# Editing a nanobody against a Filimonas HTH arsR-type domain-containing protein

The target is an HTH arsR-type domain-containing protein from Filimonas.

Target sequence: MAKKAVTPKSSNNSADSLAFNKSALKQNVLILRAIDHPLRQKLLKLIDKKKNITVKEIKAKNVIDGVIVSQHLAILRKAGLVTSEKFGRIVSYTINYATFDKAMAKFNEVSK

Starting nanobody, numbered sequentially rather than by an antibody scheme: EVQLVESGGGLVQAGGSLRLSCVASGILIDERVLAWYRQPPGNERDWVATIAREETDSADSVKGRFTVSRDNAKNTLYLQMNSLEPEDTATYYCWDRLTKIWGQGTLVTVSS

In silico complex, binder last:
């Protein structure tokens, strides 16, 4: 009954079992791939700086073709790193900090 | 601590005008994406109009009749409603995109 002497503290977490959540694993891969691009990093920093910014404003602040900007925003959105909201012809973006913090917390644990 | 408080609703005859106000506290509205929504009796909440820093847009059903604006000095969002129709009868809410906070609403009743 009382054989929990090896029950670890929170620093070791409960990941000592190999039961993976397949959906969470796939999402984490998508997050990392979405972050690993110079233009997408610049877009993330711009959206974070402005807190909420429209697509019109994002395209105005970039010298790159608006089609290319839209393609990269879609990659960020599909990875859950940004959230879009549409108001007629206005499309607004914000950072999804929960998704970003989760990915960076795991990165900080393995990268010293 | 973010609060949005709507006012200016009331009873008006068809063809009339009203100006709704939404006073914000806990945020500065000058660089926000802010929206008006309305909920007709017994129906879902519908988007009416949105203001962003450099652009506005409105639903087709109110375009040309309703104008969204803001006064940054008073930290107040406005909805000017002209040529009101009985179909405009609803509770009107303002909404902040970034915090996703709703106001309590103000009732507009348009009589025929």
């Amino acid at each position: 009954m009382a054989k929990k002497a090896v029950t670890p503290k929170s620093s070791n977490n409960s990941a000592d079992s190999l039961a993976f959540n397949k959906s969470a694993l796939k999402q984490n891969v998508l997050i990392l791939r979405a972050i690993d691009h110079p233009l997408r990093q610049k877009l993330l920093k711009l959206i974070d700086k402005k807190k909420n910014i429209t697509v019109k404003e994002i395209k105005a602040k970039n010298v790159i073709d608006g089609v290319i900007v839209s393609q990269h925003l879609a990659i960020l959105r599909k990875a859950g790193l940004v959230t879009s909201e549409k108001f007629g012809r206005i499309v607004s973006y914000t950072i999804n900090y929960a998704t970003f913090d989760k990915a960076m917390a795991k990165f900080n644990e393995v990268s010293k | 601590e973010v609060q949005l408080v709507e006012s200016g609703g009331g009873l008006v005859q068809a063809g009339g005008s009203l100006r709704l106000s939404c006073v914000a506290s806990g945020i500065l509205i000058d660089e926000r994406v802010l929206a008006w929504y309305r909920q007709p009796p017994g129906n879902e909440r519908d988007w009416v109009a949105t203001i962003a820093r450099e652009e506005t847009d409105s639903a087709d059903s109110v375009k040309g009749r309703f104008t969204v604006s803001r006064d940054n000095a008073k930290n107040t969002l406005y909805l000017q409603m002209n040529s009101l129709e009985p179909e405009d009868t609803a509770t009107y809410y303002c909404w902040d995109r970034l915090t996703k906070i709703w106001g309590q609403g103000t009732l507009v009743t348009v009589s025929s």

Every structure and binding outcome here is computed, not measured.

## Candidate 1: V33Y and A52S

Q: Is the V33Y and A52S version predicted to bind better than the starting design?

A: No, it is predicted to bind far worse. In the starting binder, V33 in CDR1 makes a backbone hydrogen bond to target N52 and nestles against target N52, F87 and S92, while A52 in CDR2 grazes target T54. The candidate has no reliable pose. Tyrosine may be too bulky here, but there are no contacts to confirm it.

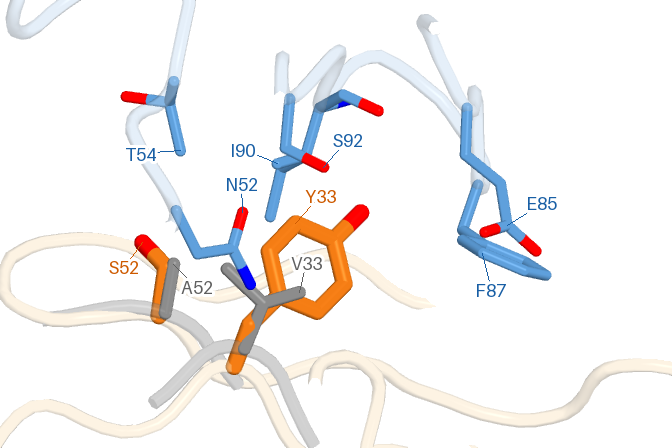
V33Y and A52S near target N52, T54, F87 and S92, with old side chains gray, new ones orange and target residues blue. Each close-up shows one of several predicted models, with close polar atoms joined by dashes; the discussion ignores those that don't recur across predictions.

## Candidate 2: V33T and D57V

Q: Is any binding penalty expected from V33T and D57V?

A: Yes, a large predicted penalty. Binder D57 in CDR2 normally hydrogen-bonds to the backbone of target R89 and rests on target I90. A valine side chain cannot make that bond, and threonine adds polarity beside target F87. Either could matter, but the modelled complex is too uncertain to tell.

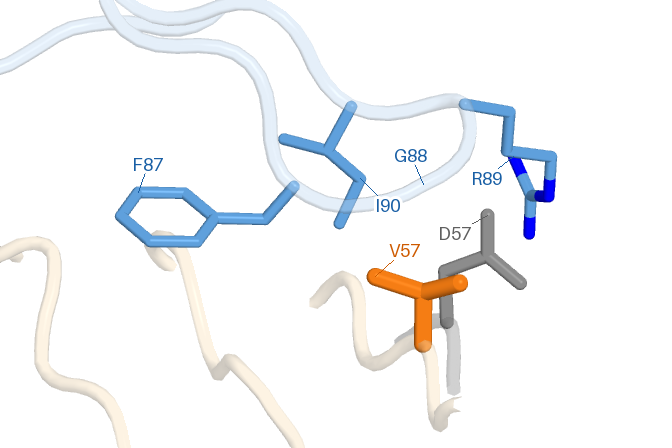
D57V beside target F87, G88, R89 and I90.

## Candidate 3: T56I and D57S

Q: Does the T56I and D57S variant lose or gain predicted affinity?

A: It loses predicted affinity. In CDR2, binder T56 only brushes target I90, whereas I56 makes a backbone hydrogen bond to target R89. Binder S57 stays against target I90 but bonds to the backbone of F87 instead of R89. This rearranged grip seems to suit the target less well.

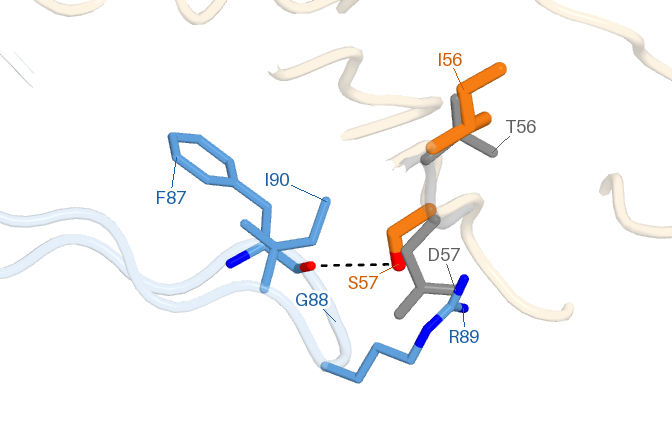
T56I and D57S alongside target F87, R89 and I90.

## Candidate 4: I29V and E54I

Q: Do I29V and E54I make a better predicted binder than the starting design?

A: Yes, the model favors it, and both edits carry forward. Binder position 29 in CDR1 has no lasting target contact before or after. In CDR2, E54 hardly reaches target K56, while I54 lies against both K56 and E57. Isoleucine plausibly covers their carbon stems while removing a negative charge near target E57. Binder R97 also gains a salt bridge to target E85. Neither edit is tested alone.

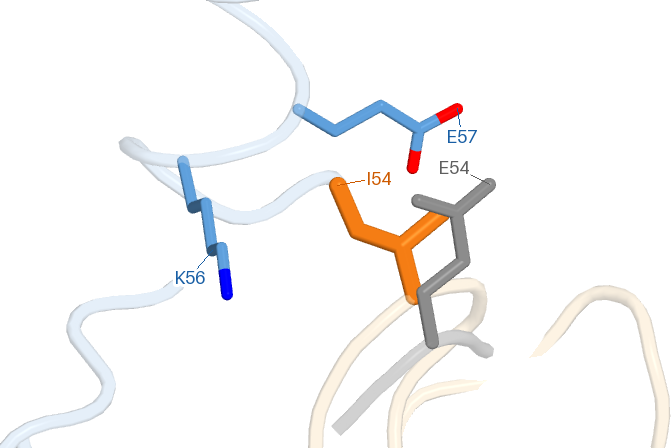
E54I next to target K56 and E57.

## Candidate 5: E31Y and R97S

Q: Do E31Y and R97S carry a predicted binding penalty?

A: None is predicted, and no bonus either, so neither is kept. Binder position 31 in CDR1 skims target K50 and N52 either way. In CDR3, R97 hydrogen-bonds to the backbone of target T83 and S92, leans on F87 and pairs with E85. S97 trades all that for a hydrogen bond to target N52, and binder R53 loses contacts too. The contacts alone don't explain the tie.

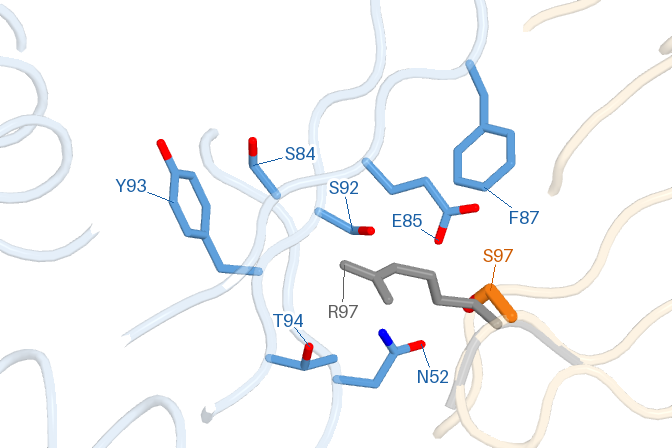
R97S among target N52, E85, F87 and S92.

## Candidate 6: A35I and R97G

Q: Does computed affinity fall or rise with A35I and R97G?

A: Computed affinity rises, and both edits join the best design so far. Binder A35 in CDR1 has no stable target contact, but I35 reaches the ring of target F87. G97 gives up arginine's hydrogen bonds and salt bridge, only grazing target N52 and E85. Better hydrophobic cover for F87 may outweigh those losses, though glycine could also help CDR3 settle.

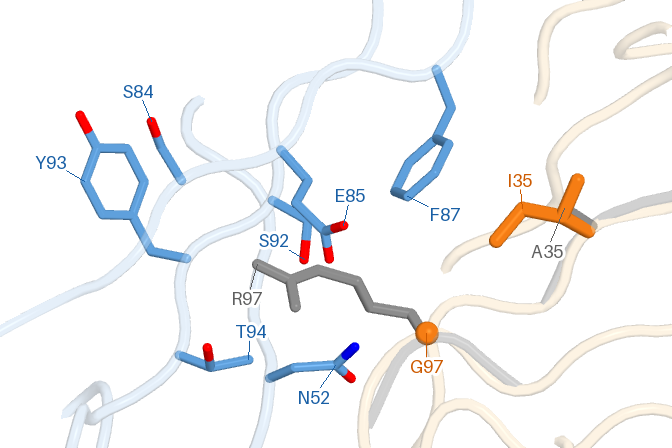
A35I and R97G with target N52, E85, F87 and S92.

## Candidate 7: R53P and D57E

Q: Is the R53P and D57E version expected to outbind the best design so far?

A: No, it is a poorer binder in the model. Binder R53 in CDR2 hydrogen-bonds to the backbone of target K50 and N52 and forms a salt bridge with target E57. Proline can do neither and scarcely meets that glutamate. Binder E57 bonds to the backbone of target R89 and I90, but lacks the salt bridge D57 now makes with R89. Binder V33 also loses its bond to target N52. Removing arginine's network is a likely cost.

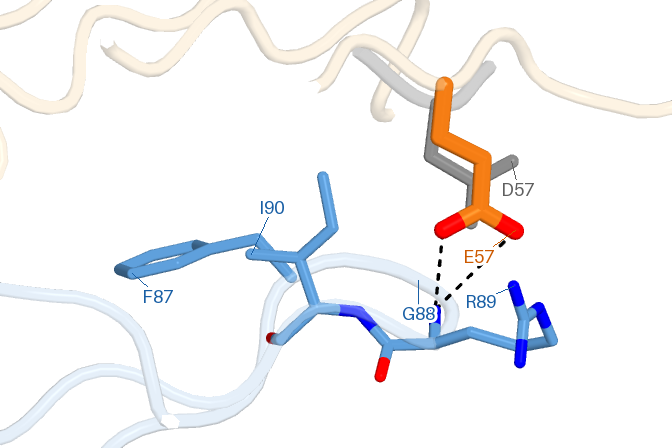
D57E beside target G88, R89 and I90.

## Candidate 8: E55S and D57Q

Q: Any modelled binding penalty from E55S and D57Q?

A: Yes, the model shows a heavy one. Binder E55 in CDR2 hydrogen-bonds to target T54 and lies against T54, K56 and I90. Serine, probably too short, keeps only the K56 contact. Binder Q57 bonds to the backbone of target R89 and I90 but has no charge for a salt bridge. Elsewhere, binder T50 gains a bond to target F87's backbone, while V33 loses its bond to target N52.

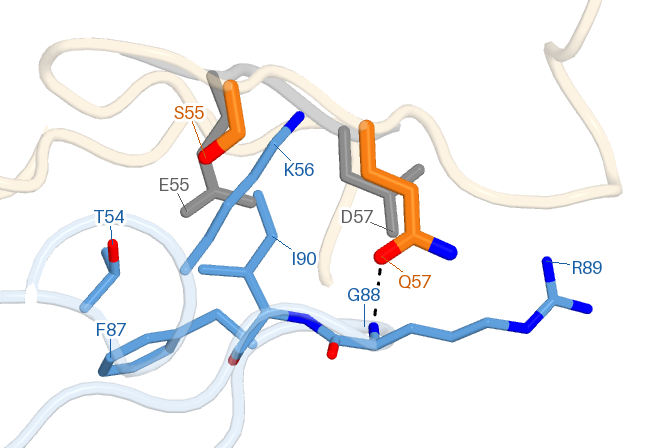
E55S and D57Q near target T54, K56, R89 and I90.

## Candidate 9: R53W and D57Y

Q: Does the R53W and D57Y variant lose or gain predicted affinity?

A: It loses a great deal of predicted affinity. Binder R53 and D57 form salt bridges with target E57 and R89 respectively, which bulky, uncharged aromatics cannot reproduce. That is only a possible cause, since the candidate cannot be placed on the target with confidence.

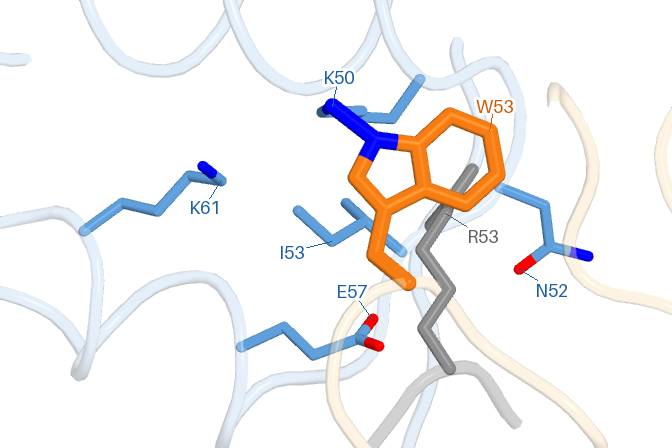
R53W with target K50, N52 and E57.

## Candidate 10: E55W and G97Q

Q: Do E55W and G97Q improve predicted binding over the best design so far?

A: No, predicted binding is much poorer. Binder W55 still touches target K56 and I90 but loses glutamate's hydrogen bond and packing with T54. Binder Q97, unlike glycine, hydrogen-bonds to target E85 and S92 and meets F87. As with E55S, a steep drop accompanies the loss of target T54, suggesting that this contact matters.

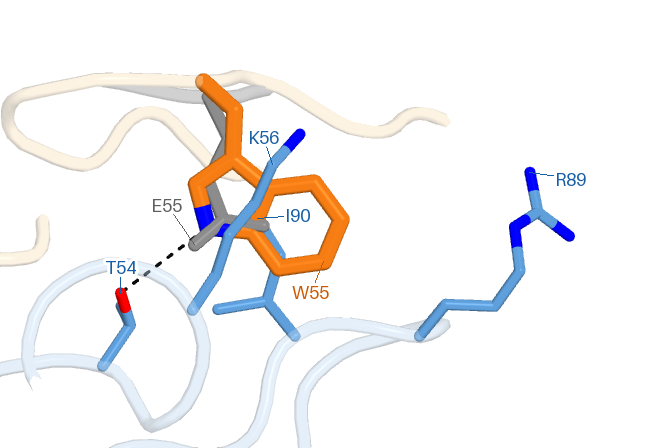
E55W among target T54, K56 and I90.

## Candidate 11: I54P and D57S

Q: Is there a computed binding cost to I54P and D57S?

A: Yes, computed binding weakens. Binder P54 keeps isoleucine's contact with target K56 but not with E57. Binder S57 retains the bond to target R89's backbone, without the salt bridge. Binder R53 gains a backbone bond to target T54, while both it and V33 lose bonds to target N52. Proline may be reshaping CDR2.

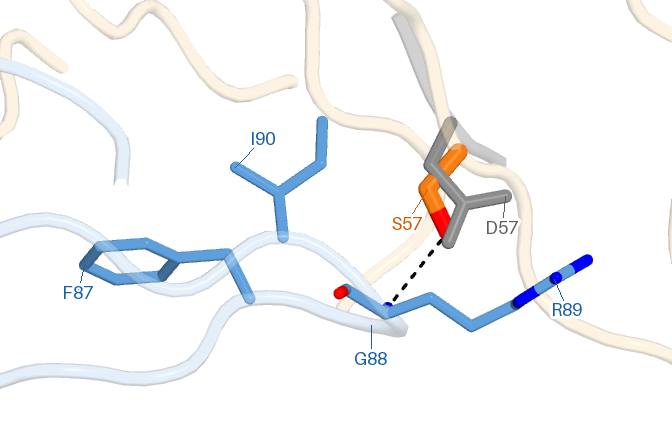
D57S next to target R89 and I90.

## Candidate 12: A52N and L98H

Q: Which way does predicted affinity move with A52N and L98H?

A: Predicted affinity falls sharply. Binder L98 in CDR3 sits against target K51, N52 and T94. Histidine bonds to the K51 backbone but lets go of T94. The binder's new asparagine hydrogen-bonds to target T54, which alanine only brushed, while binder E55 loses T54 and pairs with target K56. The asparagine may be displacing a more useful partner, and the other new contacts do not compensate.

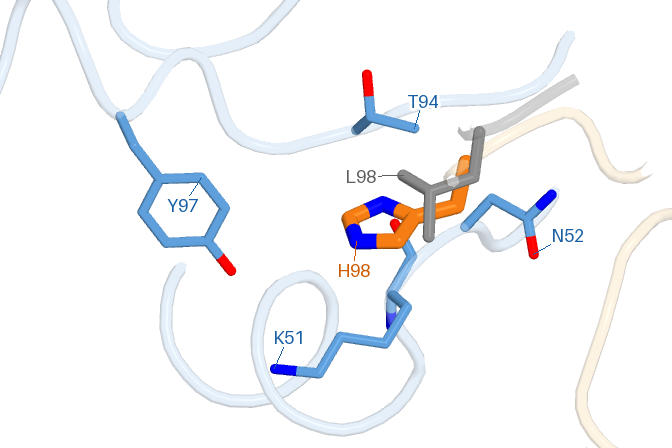
L98H beside target K51, N52 and T94.

## Candidate 13: A52V and D57R

Q: Is the A52V and D57R version a better binder in the model?

A: No, it is modelled as far poorer. Binder R57 puts a positive charge where aspartate paired with target R89, and V52 adds bulk near target T54. Repulsion and crowding are reasonable guesses, but no dependable pose emerges to check them.

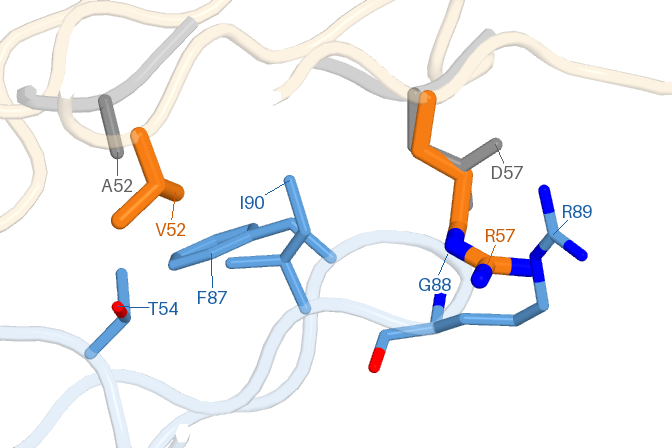
A52V and D57R overlaid on the earlier design's pose, near target T54, R89 and I90.

## Candidate 14: R53Y and L98P

Q: Any predicted binding penalty from R53Y and L98P?

A: Yes, a penalty is predicted. Binder Y53 rests on target E57 without arginine's salt bridge or bonds to the target backbone. Binder P98 keeps target K51 and N52 but loses T94. Binder K100 also loses its salt bridge to target E85, while binder E31 gains one to target K50 and nears the like-charged E57. Both replacements seem to fit less completely than the originals.

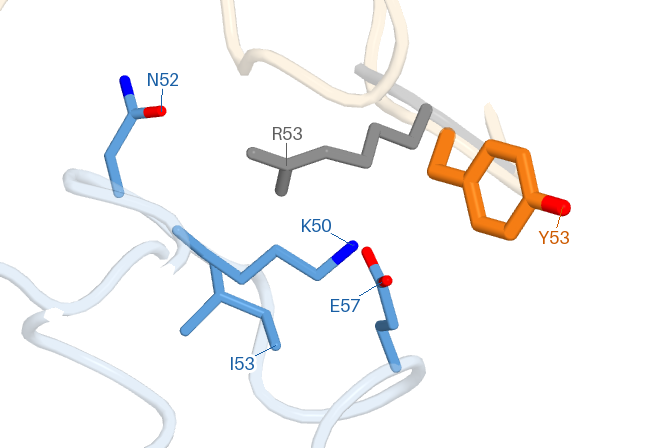
R53Y near target K50, N52 and E57.

## Candidate 15: I54V and G97R

Q: Does the I54V and G97R variant lose or gain modelled affinity?

A: It loses modelled affinity. Binder V54 touches target K56 and E57 just as isoleucine does. Arginine, back in place of glycine, restores the salt bridge to target E85 and contact with F87, though not its earlier hydrogen bonds. The contacts don't account for the drop.

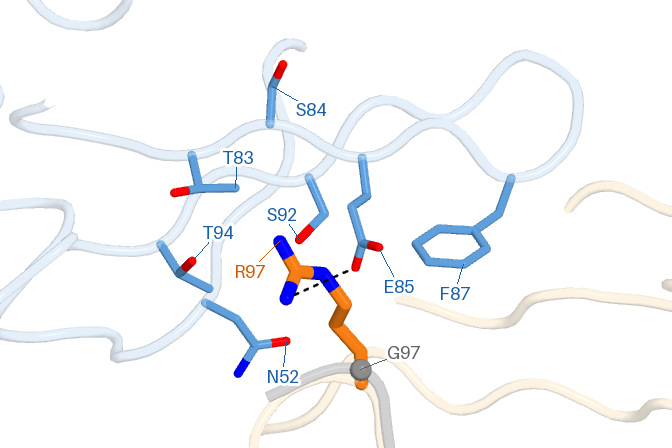
G97R with target E85, F87 and S92.

## Candidate 16: D57G and W95R

Q: Is the D57G and W95R version predicted to bind better than the best design so far?

A: Yes, it is the better predicted binder, and both edits are kept. In CDR3, binder W95 lies against target F87, whereas R95 forms a salt bridge with target E85. Binder L98 gains a backbone hydrogen bond to target N52. Binder G57 surrenders aspartate's links to target R89 and only skims I90. The CDR3 gains may outweigh that loss, or glycine may relax CDR2; the paired edits leave this open.

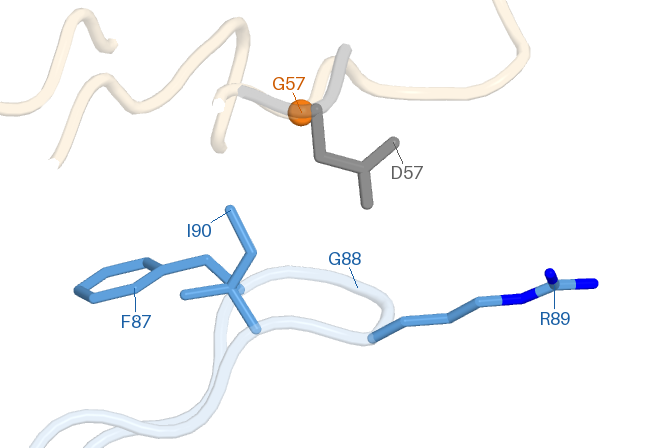
D57G beside target G88, R89 and I90.

## The resulting design

Candidate 16 is the overall best, carrying I29V, A35I, E54I, D57G, W95R and R97G. It is predicted to bind far better than the starting design, with a confidently modelled interface.

Final sequence: EVQLVESGGGLVQAGGSLRLSCVASGILVDERVLIWYRQPPGNERDWVATIARIETGSADSVKGRFTVSRDNAKNTLYLQMNSLEPEDTATYYCRDGLTKIWGQGTLVTVSS

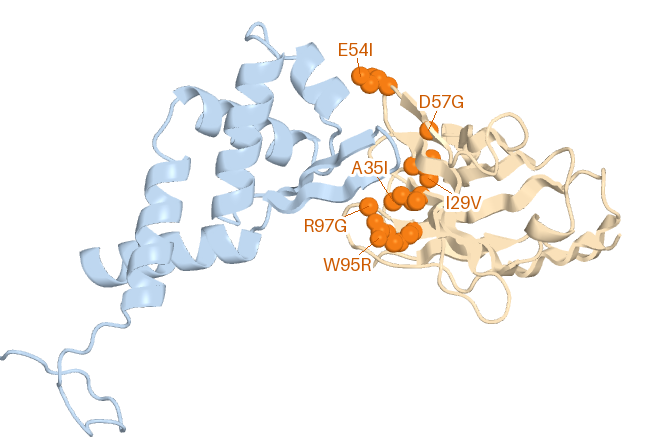
The whole final complex, with the target pale blue, the binder pale orange and side chains that differ from the start as orange spheres.

## What this target wants from a binder

The predictions favor a largely hydrophobic cradle for target F87, supplied by binder I35, T50 and framework W47. Nearby, they favor compact V33 against target N52 and S92, and L98 against target K51, N52 and T94.

In CDR2, the favored set is arginine at 53 for target E57 and the backbone of K50 and N52, isoleucine at 54 across target K56 and E57, and glutamate at 55 to hydrogen-bond with target T54. In CDR3, positive R95 and K100 pair with target E85, and position 97 can do without a side chain.

The predictions discourage enlarging binder A52, replacing V33, R53, E55 or L98, and putting proline in the contacting loops, although each warning rests on paired edits. Binder position 57 calls for care: glycine appears in the best design, but every other replacement tried belongs to a candidate with weaker predicted binding. Above all, a new hydrogen bond or salt bridge is no guarantee of a predicted gain, especially when existing contacts with target N52 or T54 are lost.